The target is a putative methyltransferase from *Tropheryma whipplei*, and the sequence shown may be only one of its domains.

Target sequence: MRIIAGFAKSIKLEAPTRGIRPTTERVRESLMSSLQARMLLEDAVVIDCFAGTGALGLEAVSRGARVLHLIDKSAKAFKACKKNADRVKAFCEHAQIHVHKANVTTFLKSSLQHTTRASLVFLDPPYDYPPHKLEEVFIHLLHWINEDTVVILETDRANGTPPVGDALKVTEQKQYGHSVVWWMSQP

Starting binder, a 64-residue minibinder: LSYEALEKQYNLVEDPEAKAGVAELMEIFKRNGGVTLEDVEAAVQSNPALKPYMKGHRRHLKRQ

Co-folded model of the target and the binder:
């Protein structure tokens, strides 16, 4: 696994350590190309809520994002993510990269909600992540976003429409094989 | 903000209506030497397909 483009192009990232199906390089490139076309990467403030190795968030930094928060509760994911973040940071002096070993809901309730507004949010939860917990994540996410924020959720096609309720609205969706990428914003 | 940024965006946008909107902003840039927030908002009002592609520009223009 590697950074595809930008300041840290071709930097190798530590691969996933278990049977987690990572976002493919093709899906990551398609998503990043679409975000770039919308001018959403340059100077972005990014939260990557289920960071894993950090591949999505770190690609955004390589392509011009200014601030990145990488969140994962797994000790193994946090260690890989931190190592990958340090590798990318060496080529991305324009950016501040923060790696958090945390439960996503606990992080979203933290005092940072009072001083941080995201322009771009990634959510790539495990396929078995309970829908009621994901709904809770969306509720707490509202304190971090504004009318210009874009929220990107990746799910398995079989999961159906995201459990966003009244918190967010789906503005676009694209299917990539068995994955669906949902684009969302405030109503 | 720069003509180069608009040109890069033009080459990346695939939706024909949105692509035409970006081209219109490129012509405004050539004519006026720049694009203002008012130009972006007027373009989105007349061409709703452009709206998703202007969020980044709006944010950047507000920060100036």
């Amino acid at each position: 696994m590697r950074i595809i483009a930008g300041f840290a192009k071709s930097i190798k990232l530590e691969a996933p350590t278990r049977g987690i199906r990572p976002t493919t390089e093709r899906v990551r490139e398609s998503l990043m190309s679409s975000l770039q076309a919308r001018m959403l990467l340059e100077d972005a403030v990014v939260i990557d809520c289920f960071a894993g190795t950090g591949a999505l968030g770190l690609e955004a930094v390589s392509r011009g994002a200014r601030v990145l928060h990488l969140i994962d509760k797994s000790a193994k994911a946090f260690k890989a993510c931190k190592k990958n973040a340090d590798r990318v940071k060496a080529f991305c002096e324009h950016a501040q990269i923060h790696v958090h070993k945390a439960n996503v809901t606990t992080f979203l309730k933290s005092s940072l909600q009072h001083t941080t507004r995201a322009s771009l949010v990634f959510l790539d939860p495990p396929y078995d992540y309970p829908p009621h917990k994901l709904e809770e994540v969306f509720i707490h996410l509202l304190h971090w976003i504004n009318e210009d924020t874009v929220v990107i959720l990746e799910t398995d096609r079989a999961n159906g429409t995201p459990p966003v309720g009244d918190a967010l609205k789906v503005t676009e969706q694209k299917q990539y094989g068995h994955s669906v990428v949902w684009w969302m914003s405030q109503p | 903000l720069s003509y180069e940024a608009l040109e890069k965006q033009y080459n990346l946008v695939e939706d024909p209506e949105a692509k035409a909107g970006v081209a219109e902003l490129m012509e405004i840039f050539k004519r006026n030497g720049g694009v203002t927030l008012e130009d972006v908002e007027a373009a989105v009002q007349s061409n709703p397909a452009l709206k998703p592609y202007m969020k980044g520009h709006r944010r950047h223009l507000k920060r100036q």

Every structure and every binding effect described here was computed by a model, and nothing was measured in the laboratory.

Step 1 made the substitutions A5N/Q9R in the binder's first helix, and predicted affinity decreased sharply. The starting design therefore remained the incumbent, meaning the best design so far. In it, Q9 hydrogen-bonded to the backbone of the target's A37 and packed against the target's M39, while A5 only grazed M39. The model could not place the altered interface reliably, so the new contacts are unknown. One plausible reason is that R9, longer and positively charged, could not replace the compact, neutral amide of Q9, though A5N may have contributed.

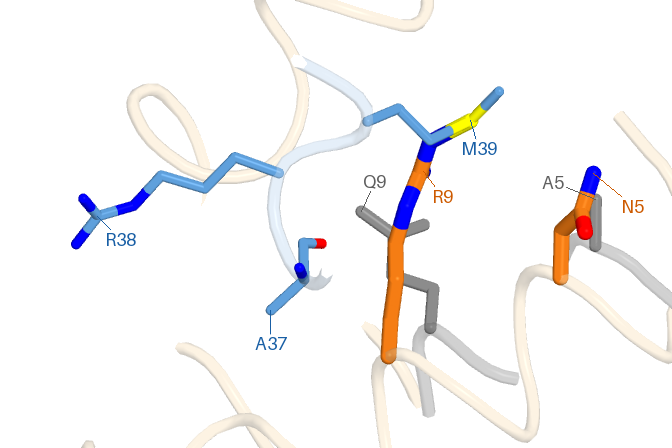
A5N/Q9R near the target's A37, R38 and M39, with old binder side chains in gray, new ones in orange and target residues in blue. Here and below, any dashes link polar atoms that lie close in one sampled model; the discussion ignores those that don't recur across predictions.

Step 2 tested L12I/G56W, and predicted affinity decreased, leaving the incumbent unchanged. L12, on helix 1, had packed against the target's Q36 and A37. G56, on helix 4, lay lightly against the target's R38, M39 and L40. No dependable pose came back for the variant. The large ring system of W56 may have been too bulky for a spot previously filled by a glycine, but the pairing leaves the share owed to L12I open.

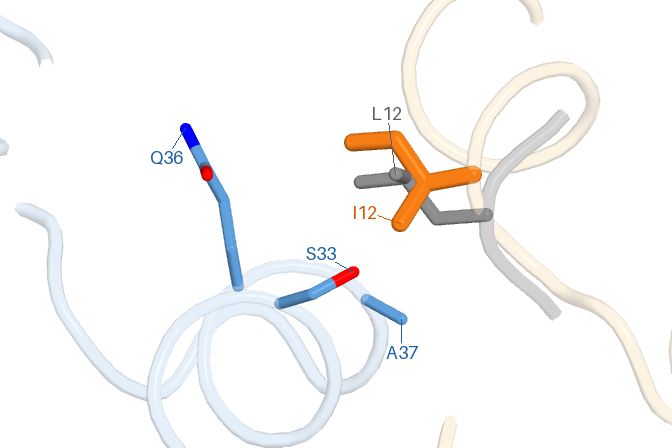
L12I near the target's S33, Q36 and A37.

Step 3 returned to the same two positions with L12F/G56A, and predicted affinity barely moved; the incumbent stayed. F12 kept the packing on the target's Q36 and A37, and A56 now packed on M39. Elsewhere, the binder's R59 gave up its hydrogen bond to the backbone of D43 and its packing on S119 for packing on D148, and K62 lost its salt bridge with D148. F12 is nonpolar like leucine, which probably helped it keep the old contacts. Why the other losses cost so little is not clear from the contacts.

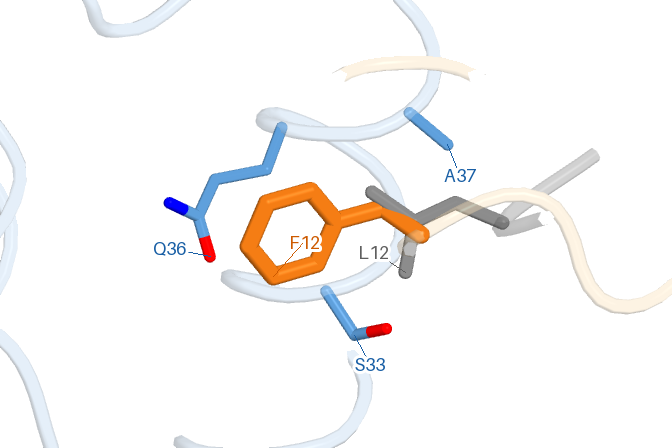
L12F near the target's S33, Q36 and A37.

Step 4 combined K8Y on helix 1 with R63H near the end of helix 4, and predicted affinity stayed about level, so the incumbent was kept. K8 had only brushed the target's Q36, whereas Y8 hydrogen-bonded to it. R63 had formed a salt bridge with the target's D43 while sitting close to the target's R66, which carries the same charge; H63 made no steady contact. Losing an attraction and a repulsion together may have roughly cancelled out.

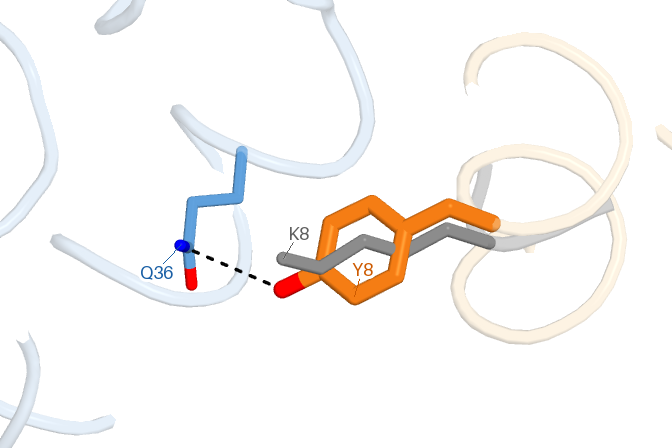
K8Y near the target's Q36.

Step 5 introduced K8G/L12W, both on helix 1, and predicted affinity decreased. The incumbent carried on with K8 and L12. The starting contacts were the light touch of K8 on the target's Q36 and the packing of L12 on Q36 and A37. The variant's interface could not be modelled with confidence. Tryptophan is larger than the phenylalanine tolerated here in step 3, so size may have been the difficulty, although K8G cannot be ruled out.

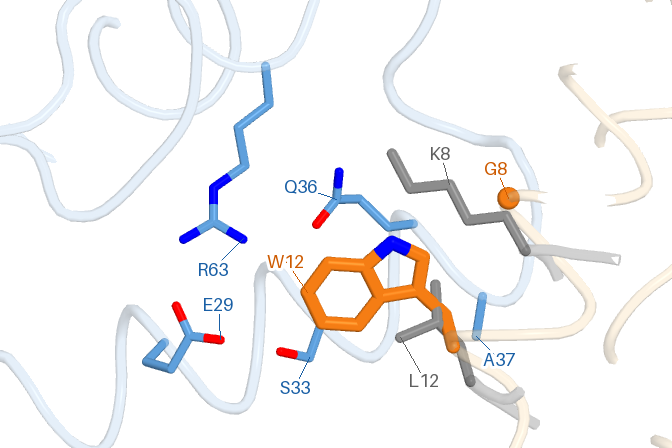
K8G/L12W near the target's E29, S33, Q36, A37 and R63.

Step 6 applied K55L/R63P, both on helix 4, and predicted affinity was essentially unchanged; the incumbent stayed in place. K55 had hydrogen-bonded to the backbone of the target's E147. L55 cannot do that with its side chain, and only skimmed the target's R38, L40 and V150. P63, like H63 before it, touched nothing steadily. The binder's R59 meanwhile exchanged its hydrogen bond to the backbone of D43 for one to S119. As in step 4, the loss of R63's attraction to D43 may have been offset by relief from R66.

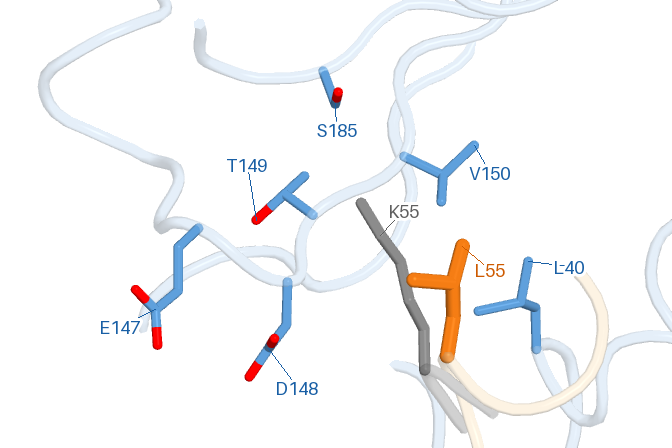
K55L near the target's L40, E147, D148, T149, V150 and S185.

Step 7 brought in L12K/K62V, and predicted affinity decreased, so neither substitution was carried forward. L12 had supplied nonpolar packing on the target's Q36 and A37; K62, on helix 4, had formed a salt bridge with the target's D148. The new pose was too uncertain to read. Uncharged V62 cannot pair with an acidic residue, which may explain part of the drop, but L12K changed the chemistry at the other site at the same time.

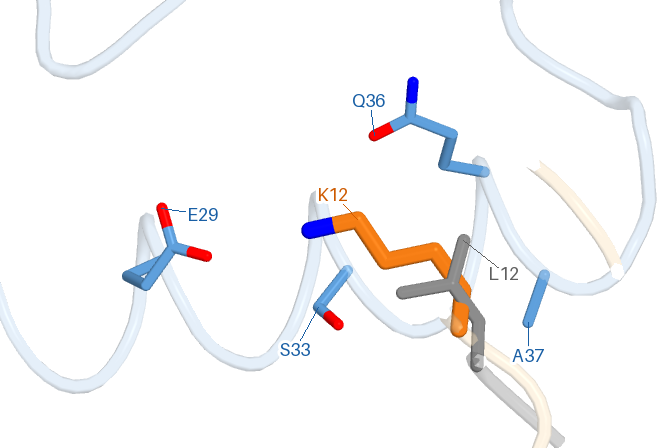
L12K near the target's E29, S33, Q36 and A37.

Step 8 tried Y53Q/R59F on helix 4, and a large decrease in predicted affinity followed. The incumbent kept both original residues. Y53 had packed on the target's A37 and R38, while R59 had hydrogen-bonded to the backbone of D43 and packed on S119. The model offered no reliable picture of the replacements. F59 has neither the positive charge nor the hydrogen-bonding ability of arginine, a likely handicap beside D43, yet Y53Q could also have done harm.

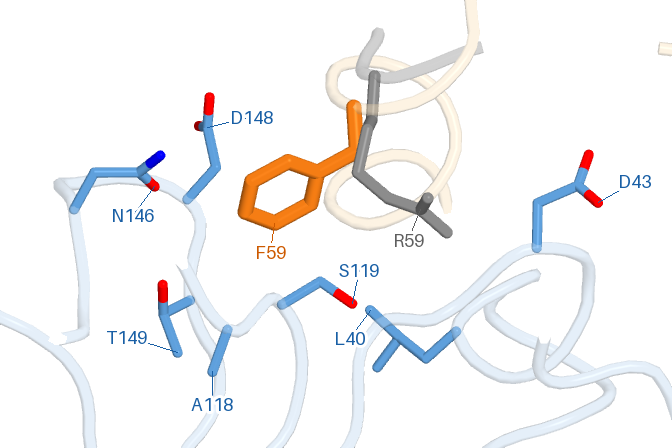
R59F near the target's L40, D43, A118, S119, N146, D148 and T149.

Step 9 made the substitutions G34S/K55A, and predicted affinity increased, so this pair became the new incumbent. Position 34 lies in a loop and touched no target residue steadily before or after. At position 55, the hydrogen bond to the backbone of the target's E147 disappeared, and A55 made only slight contact with L40. The visible change is a loss, so the contacts do not explain the gain, and they do not say which substitution produced it.

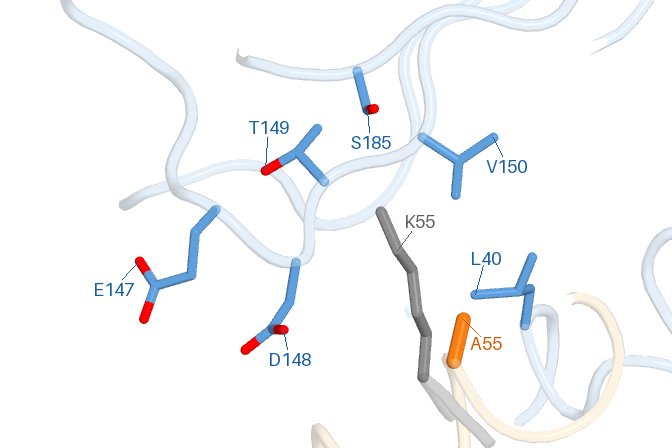
K55A near the target's L40, E147, D148, T149, V150 and S185.

Step 10 added H57V/R63A on helix 4, and predicted affinity rose by a large margin. The incumbent now carried G34S, K55A, H57V and R63A. V57 packed on the target's M39, as H57 had, while A63 dropped both the salt bridge with D43 and the proximity to R66. The binder's L1 and H60 also began packing on M39, and A55 on D148. A nonpolar valine probably suits the nonpolar side chain of M39 better than histidine does, but R63A was not tested separately.

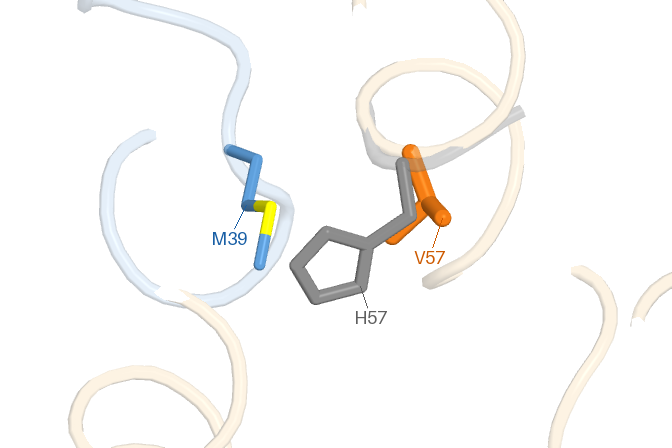
H57V near the target's M39.

Step 11 paired G56D with R59S, and predicted affinity fell steeply; the incumbent was untouched. In it, R59 hydrogen-bonded to the backbone of the target's E42 and D43 and packed on S119, and G56 lay lightly against R38, M39 and L40. The variant had no trustworthy pose. Serine is short and uncharged, so it probably could not cover the ground R59 had covered, though the new charge at D56 is a second suspect.

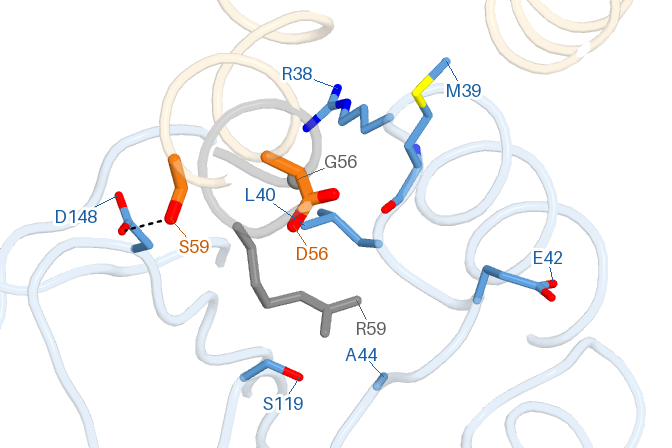
G56D/R59S near the target's R38, M39, L40, E42, A44, S119 and D148.

Step 12 combined L1F, at the binder's first residue, with R58E on helix 4. Predicted affinity dropped far below that of the incumbent, which was retained. F1 still packed on the target's M39, but E58 lost the salt bridge that R58 had made with D148. The surroundings shifted too: A55 no longer packed on D148, the backbone of G56 bonded to the backbone of R38, and R59 moved its hydrogen bonds from the backbone of E42 and D43 to that of S119 and D148. Placing a negative charge near acidic D148 is the likeliest cause.

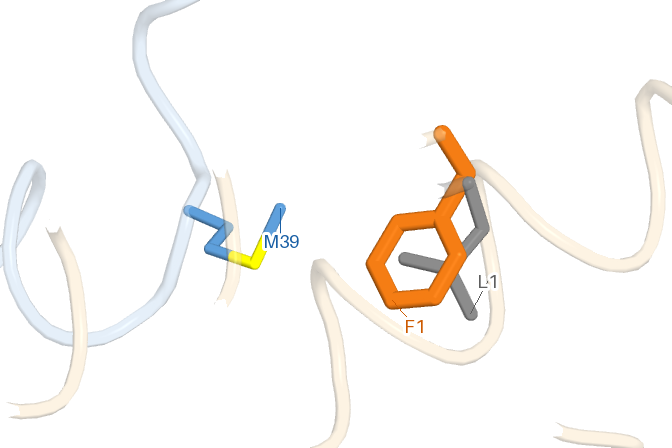
L1F near the target's M39.

Step 13 tested L6M/Y53V, and predicted affinity went down heavily, so the incumbent stood. L6, on helix 1, had barely met the target's M39, and M6 did not meet it steadily at all. Y53 had packed on A37 and R38, whereas V53 only grazed R38 and E172. The whole binder shifted. Q9 lost its packing on M39, L12 its packing on Q36, and R59 its hydrogen bond to the backbone of E42, while P52 gained packing on T171 and R58 a salt bridge with E147. Valine lacks tyrosine's broad aromatic ring, which may be why this anchor weakened.

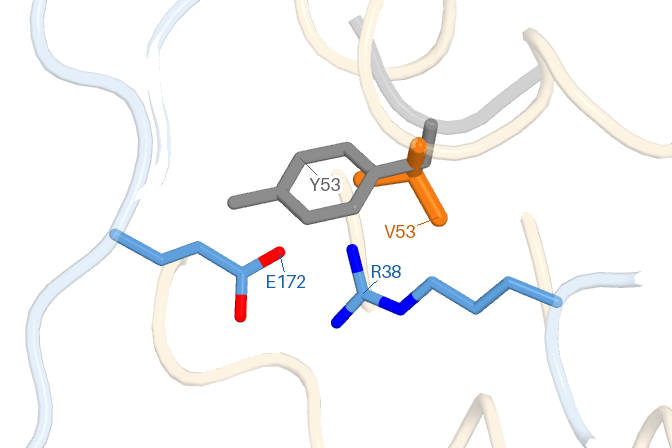
Y53V near the target's R38 and E172, with the old binder laid onto the new pose.

Step 14 made the substitutions Q9M/R59E, and the result was a large decrease in predicted affinity; the incumbent remained. M9 packed on the target's R38 and M39 but lost Q9's hydrogen bond to the backbone of A37. E59 hydrogen-bonded to N146 and packed on D148, a residue of like charge, in place of R59's contacts with E42, D43 and S119. R58 gained a salt bridge with E147, while Y53 lost its packing on A37 and V57 its packing on M39. Reversing the charge at position 59 in acidic surroundings probably hurt, with Q9M a possible contributor.

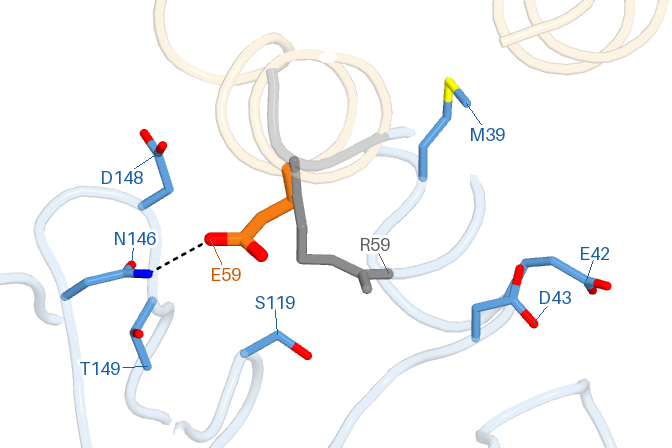
R59E near the target's M39, E42, D43, S119, N146, D148 and T149.

Step 15 shortened two side chains with L6A/V57A, and predicted affinity decreased greatly. The incumbent kept L6 and V57. A6 lost the faint touch on the target's M39, and A57 lost the packing that V57 had provided there. R58 gained a salt bridge with E147, and R59 a hydrogen bond to the backbone of M39, but these did not rescue the design. Less nonpolar surface facing M39 is a reasonable explanation, without settling which position mattered more.

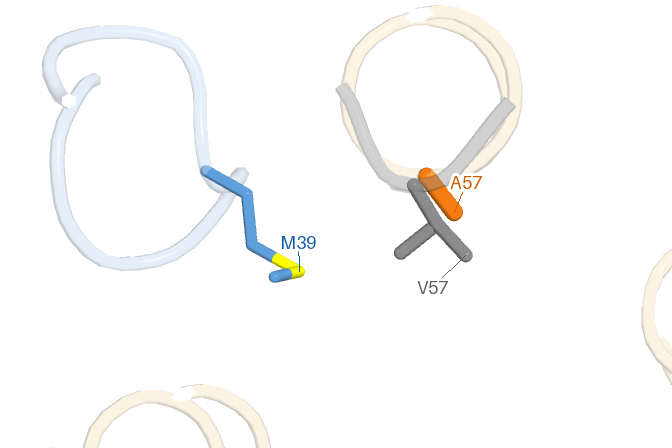
V57A near the target's M39.

Step 16 introduced M54E/L61I on helix 4, and predicted affinity increased, making this the new incumbent. Neither position touched the target steadily before or after. R58 gained a salt bridge with the target's E147, R59 gained a hydrogen bond to the backbone of M39, and V57 lost its packing on M39. The same two gains appeared in step 15 alongside a large decline, so they cannot by themselves account for the improvement. The contacts leave its cause open.

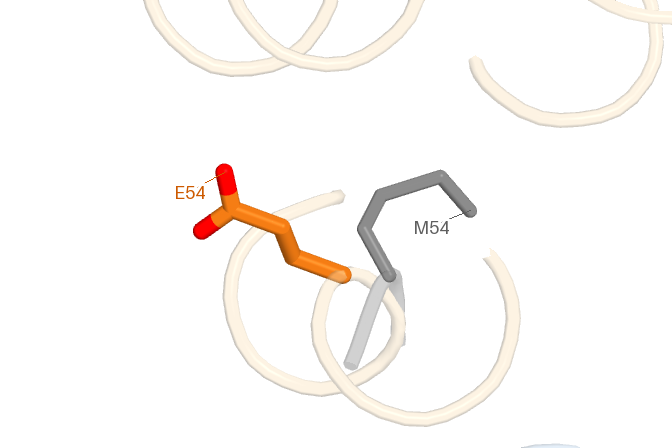
M54E, with no target residue close enough to be drawn.

Step 17 tried L6Y/Y53M, and predicted affinity decreased by a wide margin, so the incumbent was kept. Y6 made no steady contact with the target. M53 still packed on the target's R38 but not on A37, and P52 gained packing on R38. R59 lost its hydrogen bond to the backbone of D43. Methionine is nonpolar but not aromatic, so it may be an incomplete stand-in for Y53; L6Y clouds the comparison.

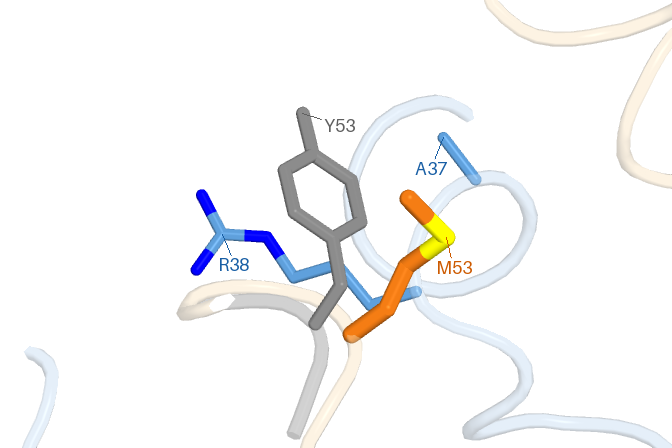
Y53M near the target's A37 and R38.

The best design overall was the one from step 16, carrying G34S, K55A, H57V, R63A, M54E and L61I, with predicted affinity far above that of the start.

Final binder: LSYEALEKQYNLVEDPEAKAGVAELMEIFKRNGSVTLEDVEAAVQSNPALKPYEAGVRRHIKAQ

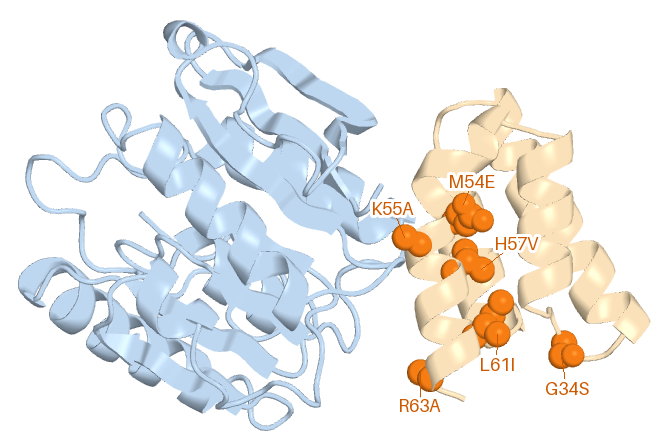
The whole final complex, with the target in pale blue, the binder in pale orange, and the side chains that differ from the start as orange spheres.

The predictions favor a binder that offers this target nonpolar packing on one side and positive charge on the other. On helix 1, Q9 bonds to the backbone of the target's A37 and packs on M39, and both replacements tried there came with large declines, though each had a partner. L12 packs on Q36 and A37; phenylalanine was tolerated, while the steps with isoleucine, tryptophan or lysine did worse. L6 touches little, yet all three steps that changed it fell far, always alongside a change at 53 or 57.

On helix 4, Y53 appears to want its aromatic ring against A37 and R38, since glutamine, valine and methionine all accompanied large losses. V57 offers M39 a modest nonpolar side chain. R59 looks like the most demanding position: it reaches the backbone of M39, E42 and D43, and phenylalanine, serine and glutamate each came with a steep drop. R58 and K62 place positive charge beside E147 and D148, where a negative charge is best avoided. Position 56 seems to prefer something small.

Not every contact is worth keeping. R63 could be replaced by histidine, proline or alanine without a predicted penalty, and the hydrogen bond from K55 proved dispensable. Positions 34, 54 and 61 touch nothing, yet their substitutions were part of improved designs, for reasons the contacts do not reveal. Because every step changed two residues, these lessons are best treated as hypotheses to test one substitution at a time.